Student: The target is a restriction endonuclease from Bacillota: MGNLLLKQGNEFINRAEISELLGGNPQSGITVASKTNAILLFKNAEELYSDYFYPRGSYEFCMYTGIGRNGHQDSLENKMYDLNMAVLSHKKQGKPLLLFEKRKRKYCFVGEYELTETHQNIQPDDEKFLRRVFVFHLKKIADTAELALF

The starting minibinder is: GPSELERLFIRAVEDGDDPEAIELLRQALERERAERASSPAARARAARRNPYGFTLEEIENAVEDHLAVVEWFLSGGEDEPPTPTDVPPAPQ

This is the structural model for those sequences.
């Protein structure tokens, strides 16, 4: 059993490096870390309207769309339903949200966030069918995260 | 997700590109938005892509929410972004 300290600006070569340290699914934009008590969120720097930081030039807040490419994200039949519910209940479950930003050649740890509000909005899926998504309002609460590893 | 023009415009603003180039992208984006909102083809595509039967008002609110975010970025993104308009839960 050990501790891991993440600091804003820590860089990782790829998702595999992050998964080796924290566990979780290296392909998913939201994943529950299997090696620590945390939920990992990944935001692509090139995504602008559905996932974005605000105000401009700041990481203080993040508008973050739930996971699930098809169908209503709030439907029990959606295979990503449990991951979105994990974000919704993260405070009740005592699981910090750890946000990473994907850039062209690397991933950067941005900080620990907490959910402050959730909305449900309409967005097109990958085939342009309109469906319901979660929109998570996230507030950064720390530049660092100290994690107990299992 | 955002169109190619929307992506290019937002990236140019965030990177601090040449103001004249940013203005040209803004004008192109405004023309794209106007054409998307008014074209018969766009309305036909929207109708075909609404399998869950969202009302016209719900769709208009979602479009307005998206446009408000685009406009917020174009204005420099210094204020709080617009709050999304909630929609009723999916039928179970």
């Amino acid at each position: 059993m050990g501790n891991l300290l993440l600091k804003q600006g820590n860089e990782f070569i790829n998702r595999a490096e992050i998964s080796e340290l924290l566990g979780g699914n290296p392909q998913s934009g939201i994943t529950v870390a299997s090696k620590t008590n945390a939920i990992l969120l990944f935001k692509n720097a090139e995504e602008l309207y559905s996932d974005y930081f605000y105000p401009r030039g700041s990481y203080e807040f993040c508008m973050y769309t739930g996971i699930g490419r098809n169908g209503h994200q709030d439907s029990l039949e959606n295979k990503m339903y449990d991951l979105n519910m994990a974000v919704l209940s993260h405070k009740k479950q005592g699981k910090p949200l750890l946000l990473f930003e994907k850039r062209k050649r690397k991933y950067c740890f941005v900080g620990e966030y907490e959910l402050t509000e959730t909305h449900q909005n309409i967005q097109p899926d990958d085939e342009k069918f309109l469906r319901r998504v979660f929109v998570f309002h996230l507030k950064k609460i720390a530049d660092t995260a100290e994690l107990a590893l299992f | 997700g955002p169109s190619e023009l929307e992506r290019l415009f937002i990236r140019a603003v965030e990177d601090g590109d040449d103001p004249e180039a940013i203005e040209l992208l803004r004008q192109a984006l405004e023309r794209e938005r106007a054409e998307r909102a008014s074209s018969p083809a766009a309305r036909a595509r929207a109708a075909r892509r609404n399998p869950y039967g969202f009302t016209l008002e719900e769709i208009e609110n979602a479009v307005e929410d998206h446009l408000a975010v685009v406009e917020w970025f174009l204005s420099g993104g210094e204020d709080e972004p617009p709050t999304p308009t909630d929609v009723p839960p999916a039928p179970q």

The structures and binding effects are all predictions, so they may be mistaken.

If you try V70->M in the binder, what outcome for binding do you anticipate?

Tutor: Essentially no predicted change. In helix 4, either side chain rests against target Y49. Contacts come and go elsewhere, but the extra length brings no apparent benefit. The starting design remains the template, meaning the best design so far.

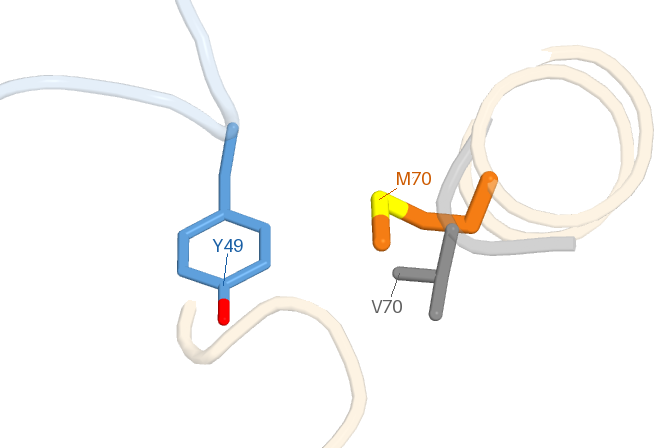
V70->M beside target Y49, with the old side chain gray, the new one orange and the target's residues blue. Here and below, any dashes link polar atoms that lie close in one sampled model; the text goes by what most predictions agree on, which may be fewer bonds.

Student: Up, down, or flat: binding after P88->V/A90->P?

Tutor: Up, as modelled. In the binder's tail, P88 has a backbone hydrogen bond to target R132, whereas V88 has no steady partner here. Position 90 only grazes R132 either way. These contacts don't explain the gain, and neither mutation can be credited alone. Both enter the template.

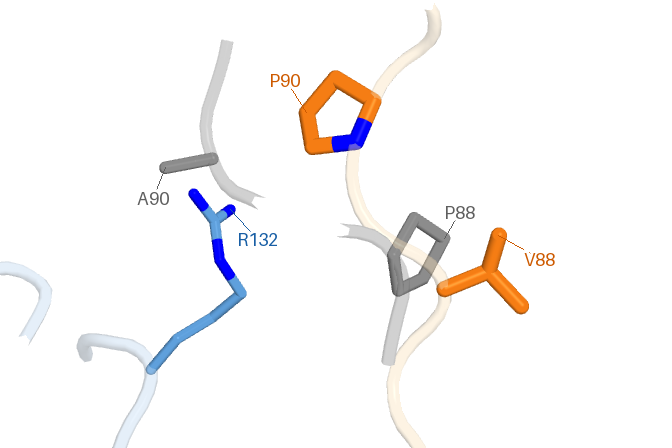
P88->V/A90->P near target R132, with the old binder laid onto the new pose.

Student: What's your best estimate: does H66->F strengthen, weaken or preserve binding?

Tutor: Weakens, by this estimate. H66 in helix 4 only brushes target Y49, while phenylalanine packs against it. Added contact isn't enough, perhaps because this site suits a polar ring. The template keeps H66.

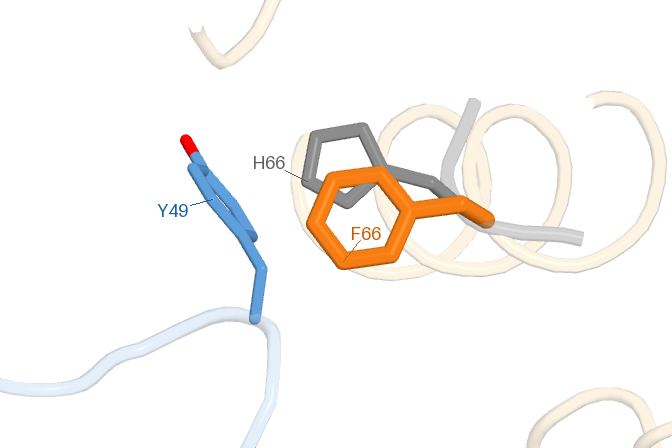
H66->F beside target Y49.

Student: Tag the binder's Y52->Q mutant: better, worse or tie.

Tutor: Worse, by prediction. This loop tyrosine lies against target H72 and R131. Glutamine still touches H72 and hydrogen-bonds to it, but loses R131. The broad ring seems worth more than the new bond, and tyrosine stays.

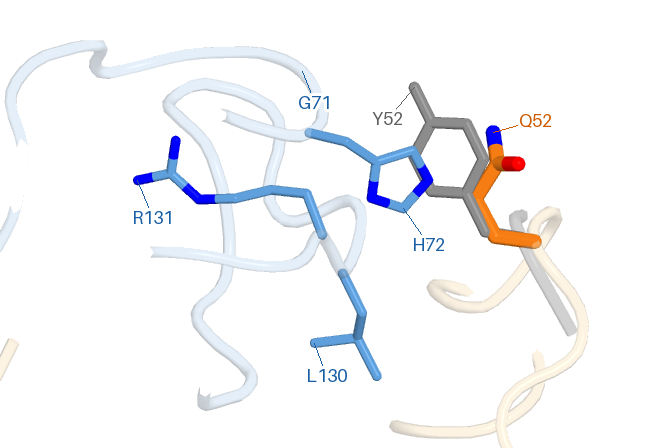
Y52->Q among target G71, H72, L130 and R131.

Student: Estimate whether F73->V/P81->F improves, impairs or maintains binding.

Tutor: It's predicted to impair it severely. In the template, F73 of helix 4 contacts target Y49, Y52 and R56, while loop residue P81 sits against target Y52 and Y54. The mutant can't be placed reliably and is dropped. Lost packing at 73 or crowding at 81 could be responsible.

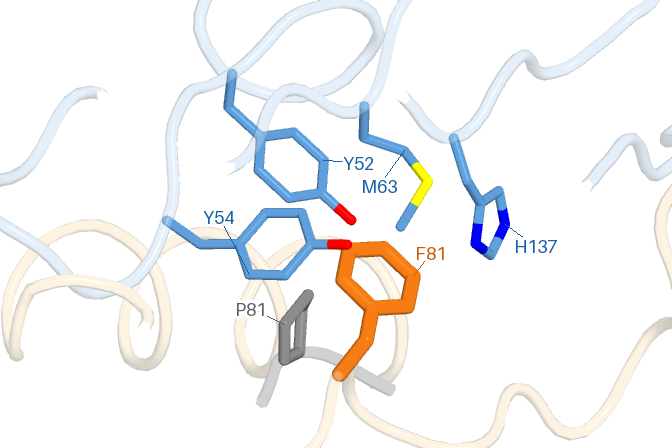
P81->F near target Y52, Y54, M63 and H137, with the mutant laid onto the template's pose.

Student: What do you anticipate from Y52->Q/V70->L in the binder?

Tutor: A predicted decline, so neither is kept. Leucine preserves the contact with target Y49, while glutamine again trades packing on target R131 for a hydrogen bond to H72. This resembles Y52->Q alone, suggesting that leucine offers no rescue.

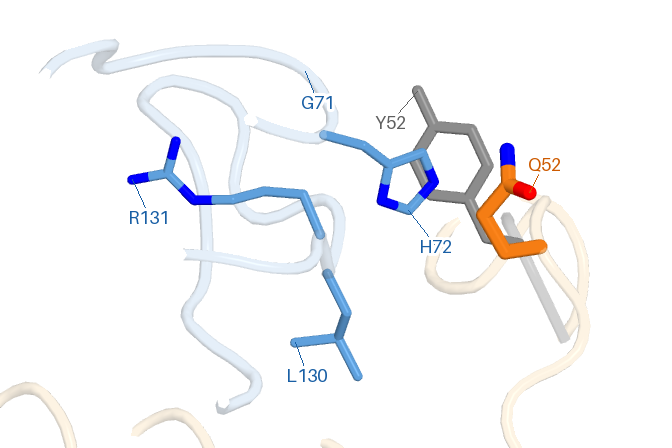
The double mutant's Y52->Q among target G71, H72, L130 and R131.

Student: Is binding up, down, or flat after P84->I?

Tutor: Flat, as computed. This loop proline touches target H119. Isoleucine also reaches target N121 and V135, but the binder's T83 loses its contact with H119. The gains and loss may cancel, and the template keeps proline.

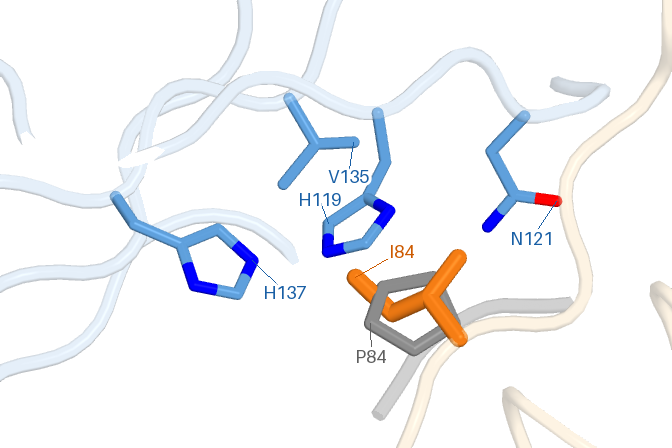
P84->I beside target H119, N121, V135 and H137.

Student: Would you estimate that I10->H/P89->S strengthens, weakens or preserves binding?

Tutor: Weakens, by this estimate. Neither position 10 in helix 1 nor 89 in the tail holds a steady target contact in template or mutant, so contacts give no explanation. The binder's own packing or tail stiffness might suffer. Both mutations are discarded.

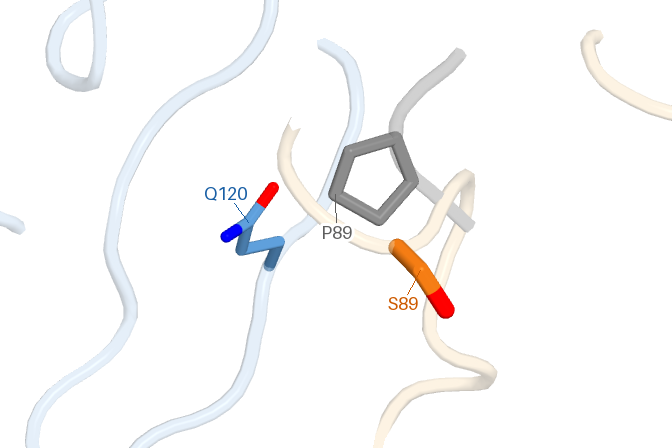
P89->S near target Q120.

Student: Better, worse or tie for P81->L?

Tutor: Far worse, by prediction. Proline's fit against target Y52 and Y54 gives way to a complex with no dependable arrangement. Changing 81 is therefore enough for a large loss, even with binder F73 intact. Proline stays; its compact ring may both fit the tyrosines and shape the loop.

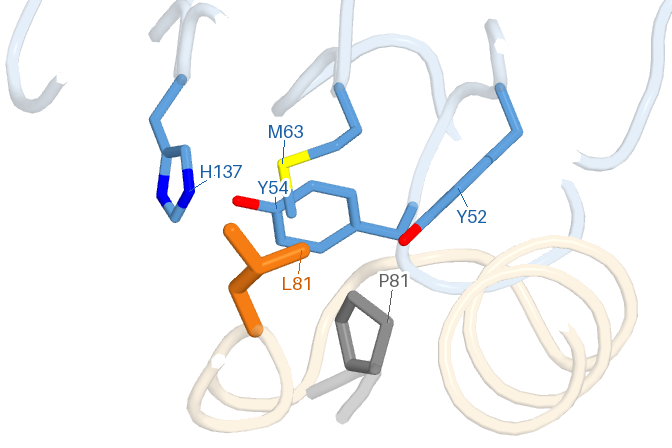
P81->L near target Y52, Y54, M63 and H137, with the mutant laid onto the template's pose.

Student: Estimate whether P81->I improves, impairs or maintains binding.

Tutor: Likely impairs, according to the prediction. Isoleucine keeps target Y54 and reaches M63, but loses target Y52. The backbone hydrogen bond between binder G77 and target R56 also disappears. Hydrophobicity apparently can't replace proline's shape, so the template is unchanged.

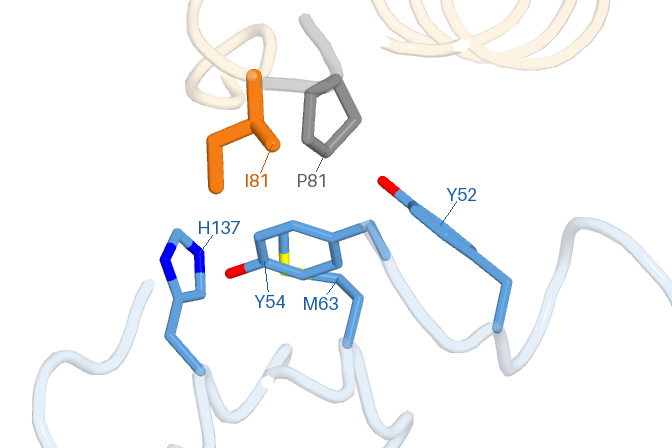
P81->I beside target Y52, Y54, M63 and H137.

Student: If you try Y52->H/E78->F in the binder, what do you expect?

Tutor: I expect a decline. Like glutamine, histidine hydrogen-bonds to target H72 but loses R131. Loop position 78 only skims target P55 with either side chain. The lost tyrosine is a plausible cause, though the pair doesn't isolate it. Neither is carried forward.

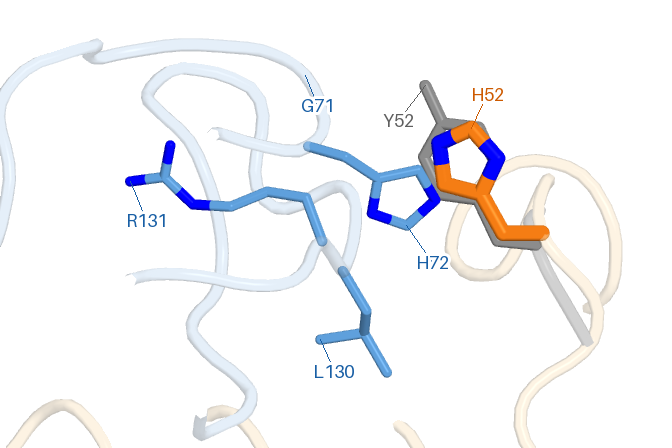
Y52->H among target G71, H72, L130 and R131.

Student: Up, down, or flat after F54->L?

Tutor: Up, as modelled. At this loop position, leucine keeps phenylalanine's contacts with target H72, I122, L130 and R131, giving up R132. Nearby, binder Y52 gains packing on target G71 and hydrogen bonds to H72 and D125, although binder R49 and D86 lose hydrogen bonds. The smaller side chain may let the tyrosine settle closer. L54 joins the template.

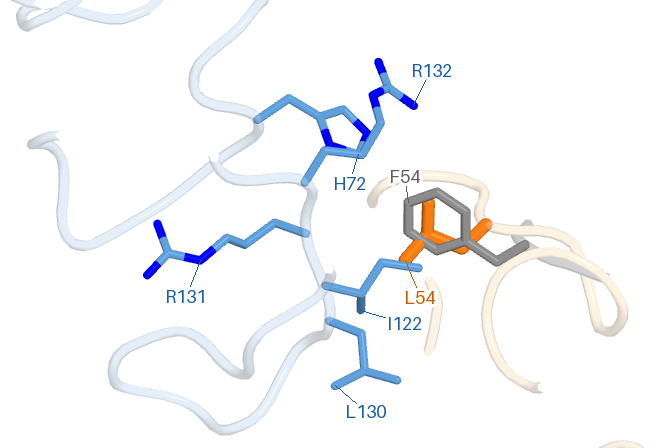
F54->L among target H72, I122, L130, R131 and R132.

Student: Your best estimate for Q92->Y: is binding strengthened, weakened or preserved?

Tutor: Preserved, by this estimate. Neither residue at the binder's tip engages the target steadily here, so the ring seems to have nothing to hold. Despite shifts elsewhere, the template stays as it is.

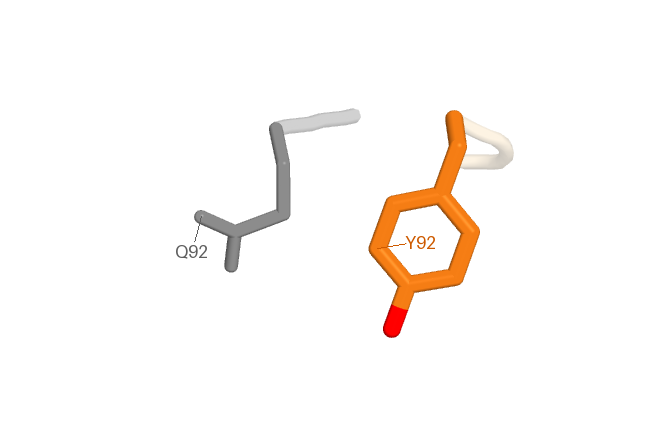
Q92->Y, with the old binder laid onto the new pose and no target residue close enough to draw.

Student: Tag the D86->F mutant: better, worse or tie.

Tutor: Better, by prediction. The tail's aspartate hardly meets target H119 and Q120. Phenylalanine lies against Q120, in a target strand, and their backbones hydrogen-bond. Elsewhere, binder H66 bonds to target I122's backbone, binder G76 bonds to target R56, and binder V87 meets target H119. Replacing a charge with a broad nonpolar face may help seat the tail. F86 enters the template.

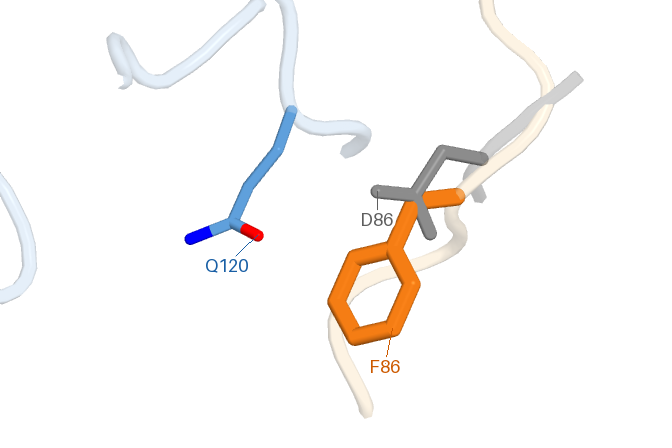
D86->F beside target Q120.

Student: Estimate whether H66->F/V69->N improves, impairs or maintains binding.

Tutor: Likely impairs, as computed. In helix 4, phenylalanine can't make histidine's hydrogen bond to target I122, and polar asparagine loses most of valine's contact with target Y52. Binder F73 and P81 also lose packing on target Y49 and Y52, respectively. Either mutation could contribute, and neither is kept.

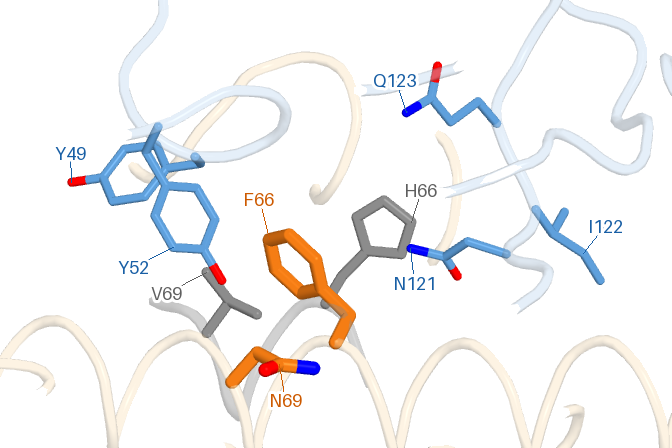
H66->F/V69->N near target Y49, Y52, N121, I122 and Q123.

Student: Which design comes out best overall?

Tutor: The one carrying F54->L/D86->F/P88->V/A90->P, predicted to be far better than the start, with a confidently modelled interface: GPSELERLFIRAVEDGDDPEAIELLRQALERERAERASSPAARARAARRNPYGLTLEEIENAVEDHLAVVEWFLSGGEDEPPTPTFVVPPPQ

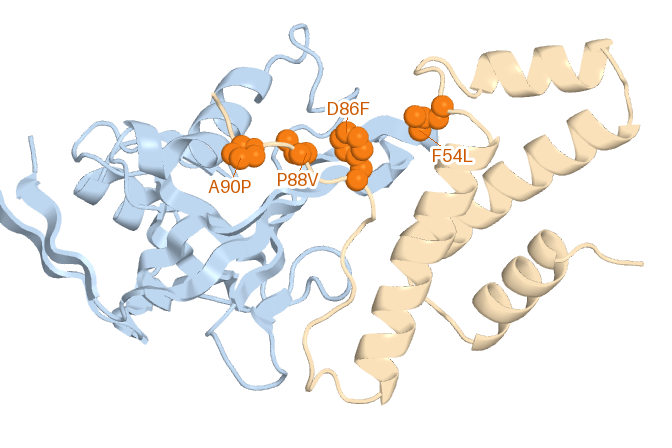
The final complex, with the target pale blue, the binder pale orange and side chains that differ from the start as orange spheres.

Student: What does this target want from a binder?

Tutor: The predictions favor three areas of contact. Around target H72, I122, L130 and R131, they favor tyrosine at binder 52, which both packs and hydrogen-bonds, beside leucine rather than phenylalanine at 54.

Against target Y49, Y52 and Y54, they favor a nonpolar face built from binder V69, V70, W72, F73 and especially P81. Nearby, histidine at binder 66 can bond to the target's backbone.

Along target T118 to Q120, they favor a tail that pairs backbone to backbone while adding nonpolar packing, as binder F86 and V88 do in the final design.

They argue against replacing binder P81 with bulkier hydrophobic residues, shrinking binder Y52 to glutamine or histidine, or putting phenylalanine at 66. The larger side chains tried at 70, 84 and 92 bring no evident gain, so extra contact or bulk alone is a poor guide to predicted binding.